# Side-chain swaps in a nanobody against an archaeal target

The target is an archaeal C-glycoside deglycosidase beta subunit domain-containing protein.

Target sequence: MVKVPSFLLKKLYVKGSLKNTEDGFSFQIKNVLADATINEPMKVFVDGKEIDPANITLTVDSETIAVADVSSAKPFPFKVKMQITISVKGEPLSPGPHKIKIITSTKEYGVVTFEVSDKI

Starting nanobody, numbered sequentially along the chain: QVQLVESGGGVVQPGRSLRLSCAASGFTLSSYPTGWYRQAPGKQRELVASIMGDDGYTNYADSVKGRFTISRDNSKNTMYLQMNSLKPEDTAVYYCATYIYRKSPVRQYWGQGTQVTVSS

Predicted starting complex, target first:
């Protein structure tokens, strides 16, 4: 199993996609690497603080799912060229830079982790 | 066929400099991320520096920041690691590696390695 380094995983993040929404904030990832199967709820950290999975949704082509519903029994396929909007319900982010860390489990590559900076 | 060939290793005194070269064939360096790894005796292989294929963005391990510089010459399809202010802790076999992902699952390719020994 290839250990995919964090510097390569950072390519998944859509630069400049972080924005506030009516009920929180959102950002986007796009699969520019290889097909993967997400088999556990992803973990999202903003400025070092973990976001409750109950407040995270994934949107692809107008279809929305709760991140907490992803499991080995209900995996989420993340195919090449696929773009996901990750929406977080909560307080809007302050203007300026923020660090976003993602930890996710994949069938093909195991647990992968990366951290990026973006700004509002 | 993807090949990576390192050169430029040797035995040097602390405080001196070395420049490593990684000649690539079978792929274009500017199309894929490439990096330098090192492995000291009894330790795991660790990332030292990386350079992104498309935008040339560089990253460094904290232990080498300010001392090492990664670069490439696209006309020669060759990547370099300039290692200044060498310390005994930098003693290791240095490997170049690339990650190729557009056609299939992420694949990693390694060179054979070049020994760097820093000792008085």
């Amino acid at each position: 199993m290839v250990k995919v380094p964090s510097f390569l995983l950072k390519k998944l993040y859509v630069k400049g996609s972080l924005k506030n929404t009516e009920d929180g904030f959102s950002f986007q990832i796009k699969n520019v690497l290889a097909d993967a199967t997400i088999n556990e709820p992803m973990k999202v950290f903003v400025d070092g603080k973990e976001i409750d999975p109950a407040n995270i949704t994934l949107t692809v082509d107008s279809e929305t799912i709760a991140v907490a519903d992803v499991s080995s029994a209900k995996p989420f396929p993340f195919k090449v060229k696929m773009q996901i909007t990750i929406s977080v319900k909560g307080e809007p982010l302050s203007p300026g830079p923020h660090k976003i860390k993602i930890i996710t489990s994949t069938k093909e590559y195991g647990v992968v982790t990366f951290e990026v900076s973006d700004k509002i | 066929q993807v090949q990576l060939v390192e050169s430029g290793g040797g035995v040097v005194q602390p405080g001196r400099s070395l420049r490593l070269s990684c000649a690539a064939s079978g792929f274009t360096l500017s199309s894929y991320p490439t990096g330098w790894y090192r492995q000291a005796p009894g330790k795991q292989r660790e990332l030292v520096a990386s350079i992104m294929g498309d935008d040339g963005y560089t990253n460094y391990a904290d232990s080498v920041k300010g001392r090492f510089t990664i670069s490439r010459d696209n006309s020669k399809n060759t990547m370099y690691l300039q290692m200044n202010s060498l310390k005994p802790e930098d003693t290791a076999v240095y490997y170049c590696a690339t990650y190729i992902y557009r056609k299939s699952p992420v694949r990693q390719y390694w060179g054979q390695g070049t020994q760097v020994t820093v000792s008085s």

All structures and binding outcomes described here come from a predictive model and have not been measured.

## Thr34Leu

Problem: What happens when Thr34, in the nanobody's CDR1 loop, becomes the larger, nonpolar leucine?

Solution: Predicted binding is improved over the start, and this candidate becomes the working design. Thr34 has no consistent contact with the target, while Leu34 just grazes the target's Phe7. So faint a contact hardly explains the gain, and leucine may instead help by supporting the loop.

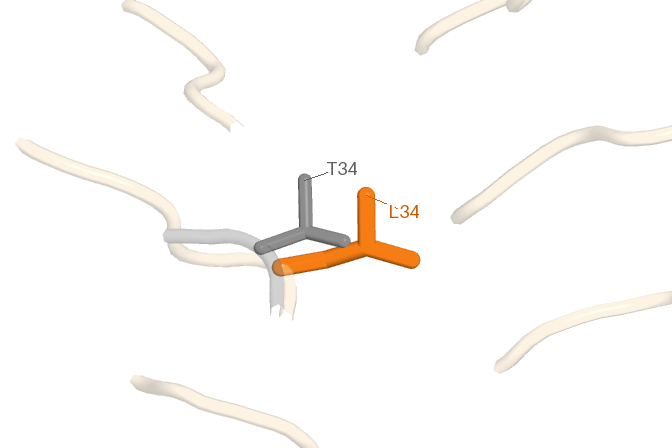
Thr34Leu, with no target residue near enough to draw; close-ups show the old side chain in gray, the new one in orange and target residues in blue. In every panel, a dashed line is a polar contact in that particular model; some don't hold up in repeat predictions, and the text doesn't count them.

## Met52Leu

Problem: How does leucine compare with methionine at position 52 in CDR2?

Solution: The swap is predicted to be harmless but no help, so Met52 stays. Methionine lies against the target's Phe7 and Lys11, whereas leucine keeps only Phe7. The binder's Pro33 also loses contact with Phe7. A hydrophobic side chain of similar size apparently serves about as well despite these losses.

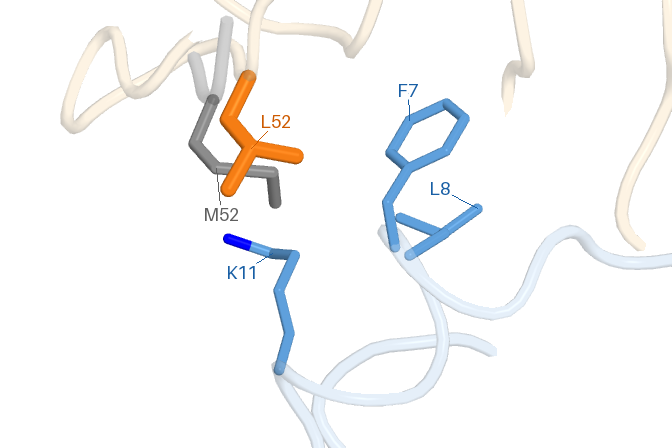
Met52Leu with the target's Phe7, Leu8 and Lys11.

## Tyr101Glu

Problem: What follows from replacing Tyr101, in CDR3, with glutamate?

Solution: This candidate scores far below the working design and is dropped. Tyr101 rests against the target's Leu8 and Leu33, and with glutamate the model cannot place the nanobody reliably. Two leucines offer a greasy surface that probably suits an aromatic ring much better than a charged group, which is costly to remove from water.

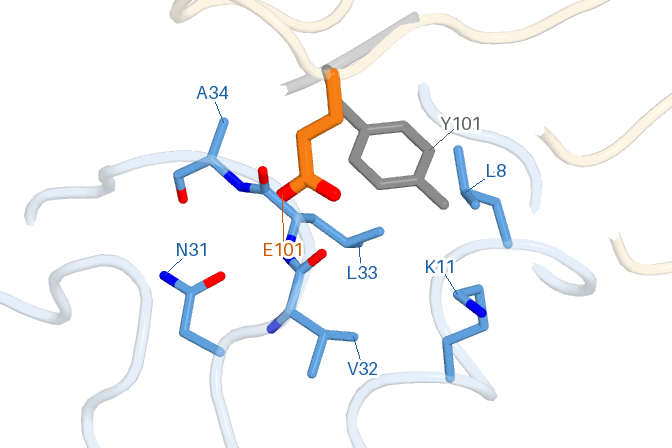
Tyr101Glu laid onto the earlier design's pose, with target residues Leu8, Lys11, Asn31, Val32, Leu33 and Ala34.

## Val106Ala

Problem: How does the design fare with alanine in place of Val106 in CDR3?

Solution: Predicted binding is sharply reduced, and the swap is not kept. Val106 sits against the target's Tyr109 and also hydrogen-bonds to it through its own backbone. The alanine candidate has no dependable bound arrangement. Since alanine offers the same backbone groups, the missing nonpolar bulk is the likely cause.

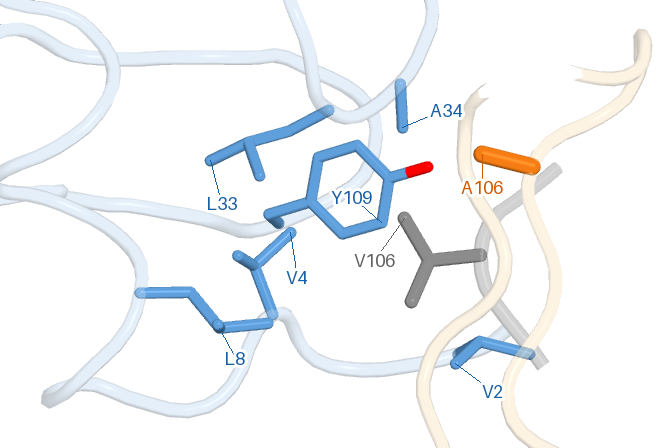
Val106Ala among the target's Val2, Val4, Leu8, Leu33, Ala34 and Tyr109.

## Val106Ile

Problem: What if the same CDR3 valine becomes isoleucine?

Solution: The calculation favors this swap, which joins Thr34Leu in the working design. Ile106 preserves both the packing and the backbone hydrogen bond with the target's Tyr109, and it also reaches the target's Val4 and Ala34. Isoleucine has valine's branched shape with one more carbon. Taken with the alanine result, this suggests a hydrophobic hollow that rewards fuller occupation.

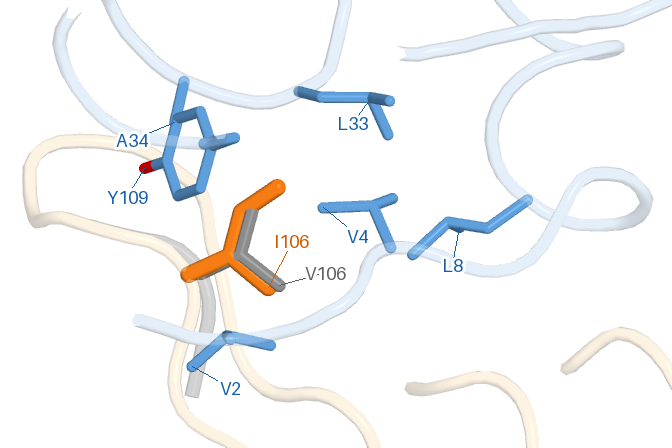
Val106Ile among the target's Val2, Val4, Leu8, Leu33, Ala34 and Tyr109.

## Tyr99Asn

Problem: What is the effect of exchanging Tyr99, in CDR3, for asparagine?

Solution: The candidate is expected to be a much weaker binder, so tyrosine remains. Tyr99 spans the target's Pro5, Phe7 and Leu8, and with asparagine no convincing complex emerges. A short polar amide is probably a poor substitute for a broad ring on this nonpolar patch.

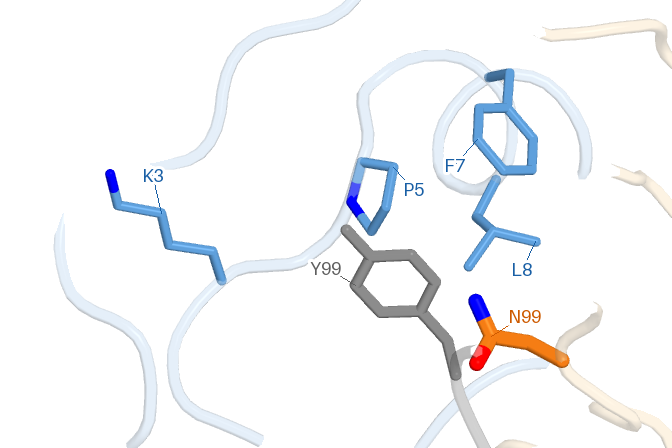
Tyr99Asn beside target residues Lys3, Pro5, Phe7 and Leu8.

## Arg102Lys

Problem: Does it matter whether CDR3 position 102 holds arginine or lysine?

Solution: Predicted binding is essentially unchanged, and Arg102 is retained. Either residue makes a backbone-to-backbone hydrogen bond with the target's Leu33. That bond uses no side-chain atoms, which may be why one long, positive residue can stand in for another.

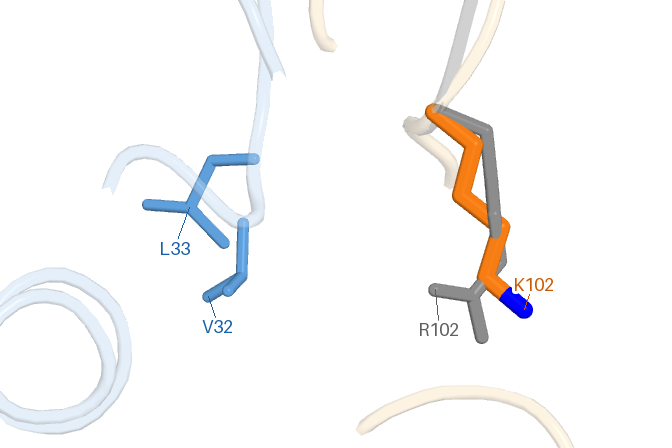
Arg102Lys next to the target's Val32 and Leu33.

## Ser50Phe

Problem: What comes of turning the small Ser50 of CDR2 into phenylalanine?

Solution: The candidate scores about level with the working design, which keeps serine. Both residues lean on the target's Phe7, while elsewhere the swap costs the binder's Gln108 its contact with the target's Val2. Aromatic rings often pair well, but this one finds no new partner, and any local benefit may be offset by that loss.

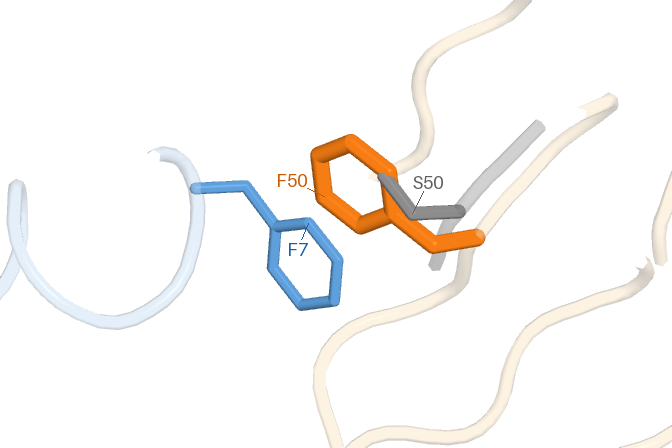
Ser50Phe with the target's Phe7.

## Tyr99Leu

Problem: How does the design respond to leucine in place of Tyr99 in CDR3?

Solution: The swap is strongly disfavored by the calculation and is set aside. Where tyrosine covers the target's Pro5, Phe7 and Leu8, leucine leaves the nanobody's placement uncertain. Hydrophobic character alone seems insufficient here, and the reach or flat face of the ring may matter.

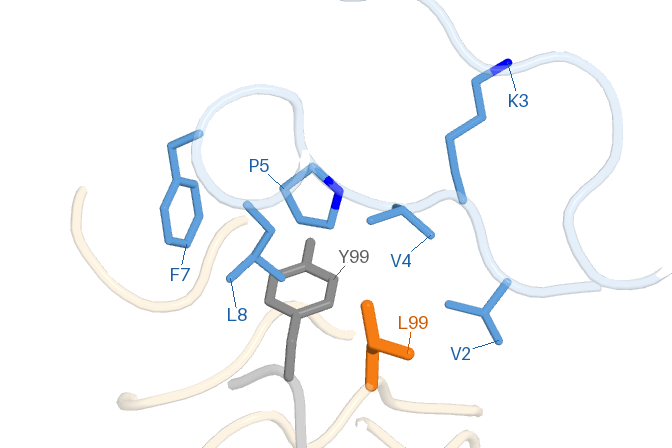
Tyr99Leu with target residues Val2, Lys3, Val4, Pro5, Phe7 and Leu8.

## Arg107Phe

Problem: What happens when phenylalanine replaces Arg107, late in CDR3?

Solution: This swap is predicted to be harmful, so arginine stays. Arg107 only brushes the target's Val2, and phenylalanine makes no lasting contact at all. The lost touch is too light to be a clear explanation, though a rigid ring with no partner on the target may suit this part of the loop poorly.

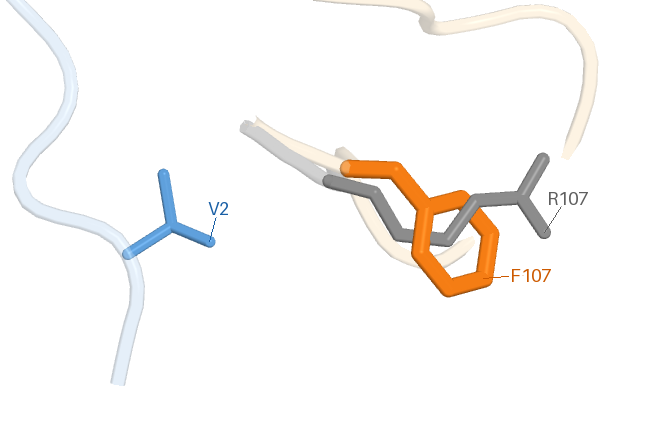
Arg107Phe near the target's Val2.

## Arg107Trp

Problem: And how does tryptophan do in place of Arg107?

Solution: It scores below the working design and is not carried forward. Trp107 gives up arginine's light touch on the target's Val2 and finds no stable replacement. The binder's Ser104 gains a hydrogen bond to the backbone of the target's Asp35, apparently without making up the difference. Both aromatic swaps point toward a position ill suited to bulky rings.

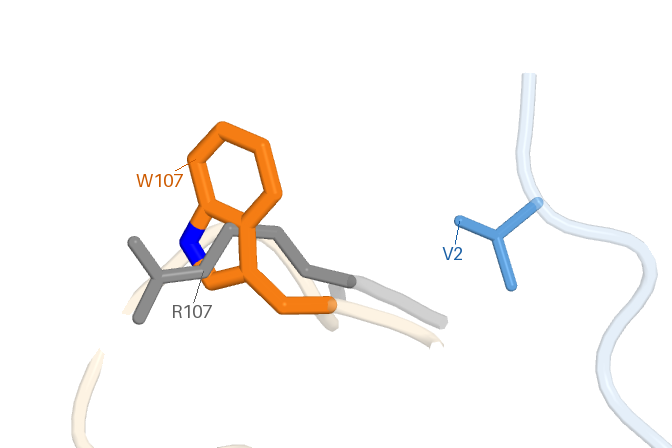
Arg107Trp near the target's Val2.

## Tyr99Thr

Problem: What does threonine do when it takes over from Tyr99 in CDR3?

Solution: Predicted binding is reduced, and the working design holds on to tyrosine. Thr99 still meets the target's Pro5 and Leu8 but no longer reaches Phe7, a plausible cost of its shorter side chain. The contacts do not reveal why threonine is tolerated better than asparagine or leucine.

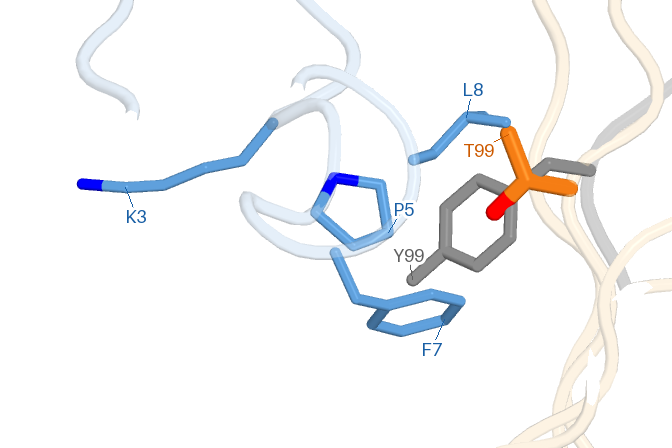
Tyr99Thr beside the target's Lys3, Pro5, Phe7 and Leu8.

## Pro33Tyr

Problem: What is the result of putting tyrosine at Pro33 in CDR1?

Solution: The calculation has no real preference, so proline remains. Pro33 contacts the target's Leu8, and tyrosine extends this to Pro5 and Phe7. The binder's Met52 also gains the target's Leu8, and its Asp55 forms a salt bridge with the target's Lys11. However, binder residues Leu47, Ser50 and Tyr99 all lose their packing against Phe7. The large ring seems to redistribute contacts with no net benefit.

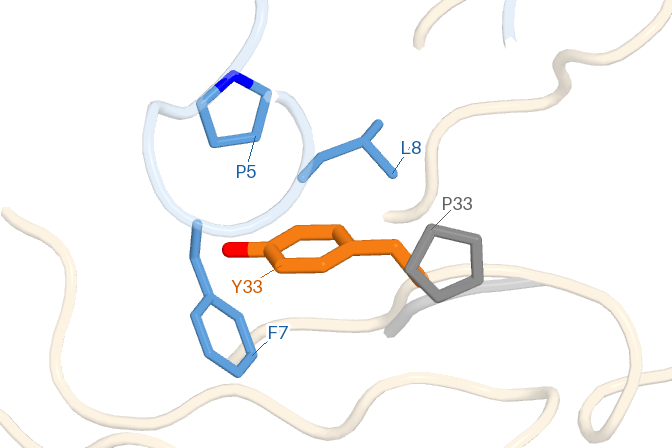
Pro33Tyr with target residues Pro5, Phe7 and Leu8.

## Met52Ile

Problem: How does isoleucine serve in place of Met52 in CDR2?

Solution: A weaker binder is expected, and the swap is left out. Isoleucine meets the target's Phe7 and Lys11 just as methionine does, and the binder's Ser104 adds a hydrogen bond to the backbone of the target's Asp35. The contacts therefore do not explain the drop. Because leucine is tolerated here, isoleucine's branching right next to the backbone may be the difficulty.

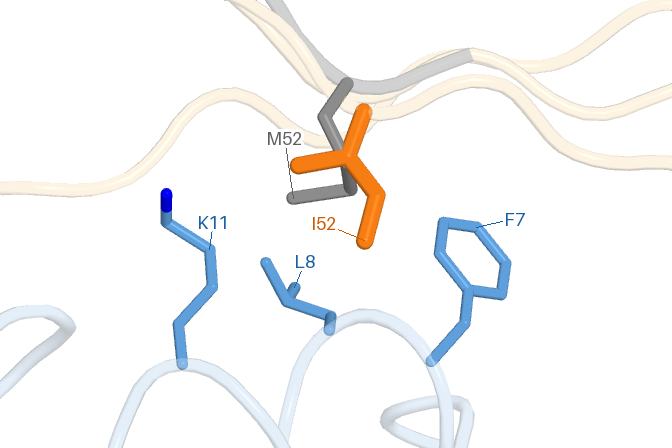
Met52Ile with the target's Phe7, Leu8 and Lys11.

## Asp54Arg

Problem: What happens if Asp54 in CDR2 becomes arginine, reversing its charge?

Solution: The reversal is disfavored by the calculation, and aspartate is kept. Asp54 forms a salt bridge with the target's Lys11, whereas Arg54 has no persistent target contact. The likely cause is the loss of that attraction, perhaps with repulsion between the two positive side chains. A hydrogen bond from the binder's Ser104 to the backbone of the target's Asp35 appears again but does not rescue the candidate.

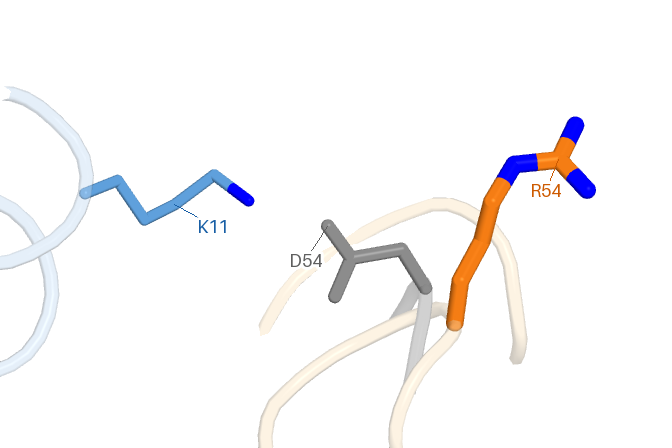
Asp54Arg with the target's Lys11.

## Tyr99Val

Problem: Where does a candidate with valine in place of CDR3's Tyr99 stand?

Solution: It scores far below the working design and is discarded. Tyrosine's fit against the target's Pro5, Phe7 and Leu8 gives way to a complex the model cannot settle on. Valine presumably lacks the ring's coverage, although it is unclear why it does worse than the similarly sized threonine.

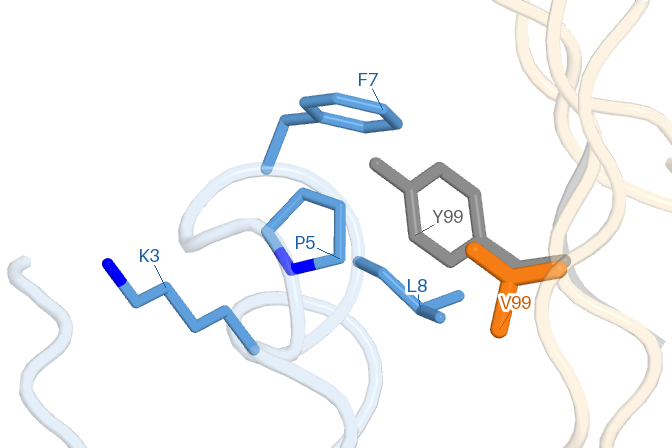
Tyr99Val beside target residues Lys3, Pro5, Phe7 and Leu8.

## Pro105Gly

Problem: What is the effect of trading the rigid Pro105 of CDR3 for flexible glycine?

Solution: The swap is predicted to be helpful and enters the working design. Proline and glycine alike only skim the target's Ala34 and Tyr109, and the new contacts arise elsewhere. The binder's Lys103 now lies against the target's Asp35 and forms a salt bridge with it, while the binder's Asp55 pairs with the target's Lys15. Glycine allows backbone angles that proline forbids, so it may let the loop and the nanobody settle where these charges meet.

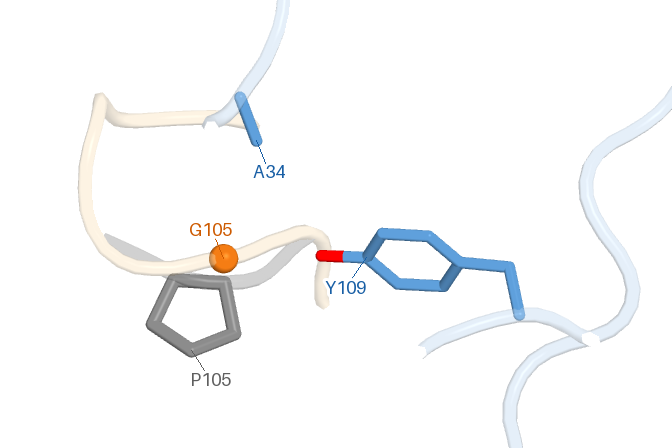
Pro105Gly near the target's Ala34 and Tyr109.

## Arg107Leu

Problem: With Gly105 in place, what does changing Arg107 to leucine do?

Solution: Predicted binding stays about the same, and the working design keeps arginine. Both side chains make only glancing contact with the target's Val2, so a positive charge seems unnecessary here. The salt bridge between the binder's Asp55 and the target's Lys15 disappears at no evident cost, which suggests that it contributes little.

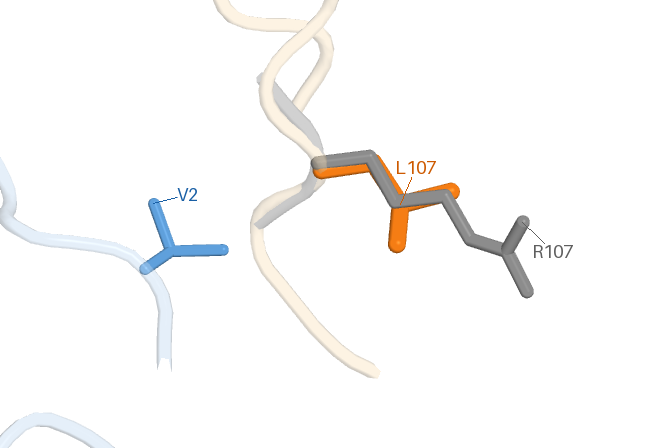
Arg107Leu near the target's Val2.

## The resulting design and what the target asks of a binder

The best design in the series carries Thr34Leu+Pro105Gly+Val106Ile. It scores far above the start, and its interface is modelled with confidence.

Final sequence: QVQLVESGGGVVQPGRSLRLSCAASGFTLSSYPLGWYRQAPGKQRELVASIMGDDGYTNYADSVKGRFTISRDNSKNTMYLQMNSLKPEDTAVYYCATYIYRKSGIRQYWGQGTQVTVSS

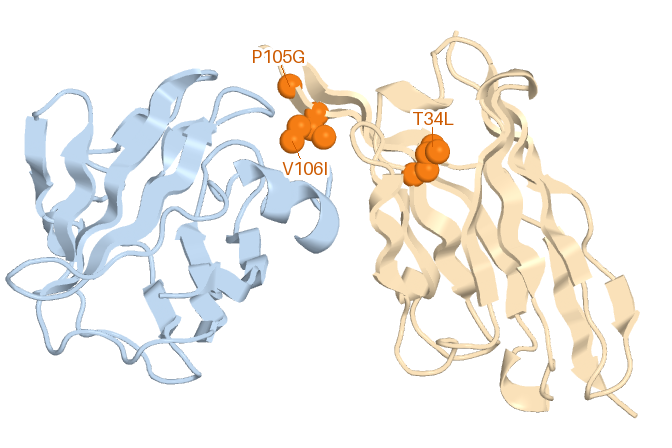
The whole final complex, with the target in pale blue, the binder in pale orange and the side chains of Thr34Leu+Pro105Gly+Val106Ile as orange spheres.

The predictions favor a binder that covers the target's nonpolar surface with well-fitted CDR3 side chains. Tyr99 lies over the target's Pro5, Phe7 and Leu8 and outperforms every replacement tried, while Tyr101 covers the target's Leu8 and Leu33. Position 106 needs hydrophobic bulk against the target's Val4, Ala34 and Tyr109, with isoleucine ahead of valine and alanine far behind. The binder's Pro33, Leu47, Ser50 and Met52 gather around the target's Phe7. Methionine or leucine suits position 52, and leucine is preferred to threonine at 34.

Around this core, the predictions favor complementary charges, with the binder's Asp54 facing the target's Lys11. They also prefer glycine to proline at 105, possibly because it lets the binder's Lys103 pair with the target's Asp35.

The calculations argue against smaller, nonaromatic residues at binder position 99, glutamate at 101, alanine at 106, arginine at 54, isoleucine at 52 and aromatic rings at 107. Adding a ring at 33 or 50 brings no predicted gain.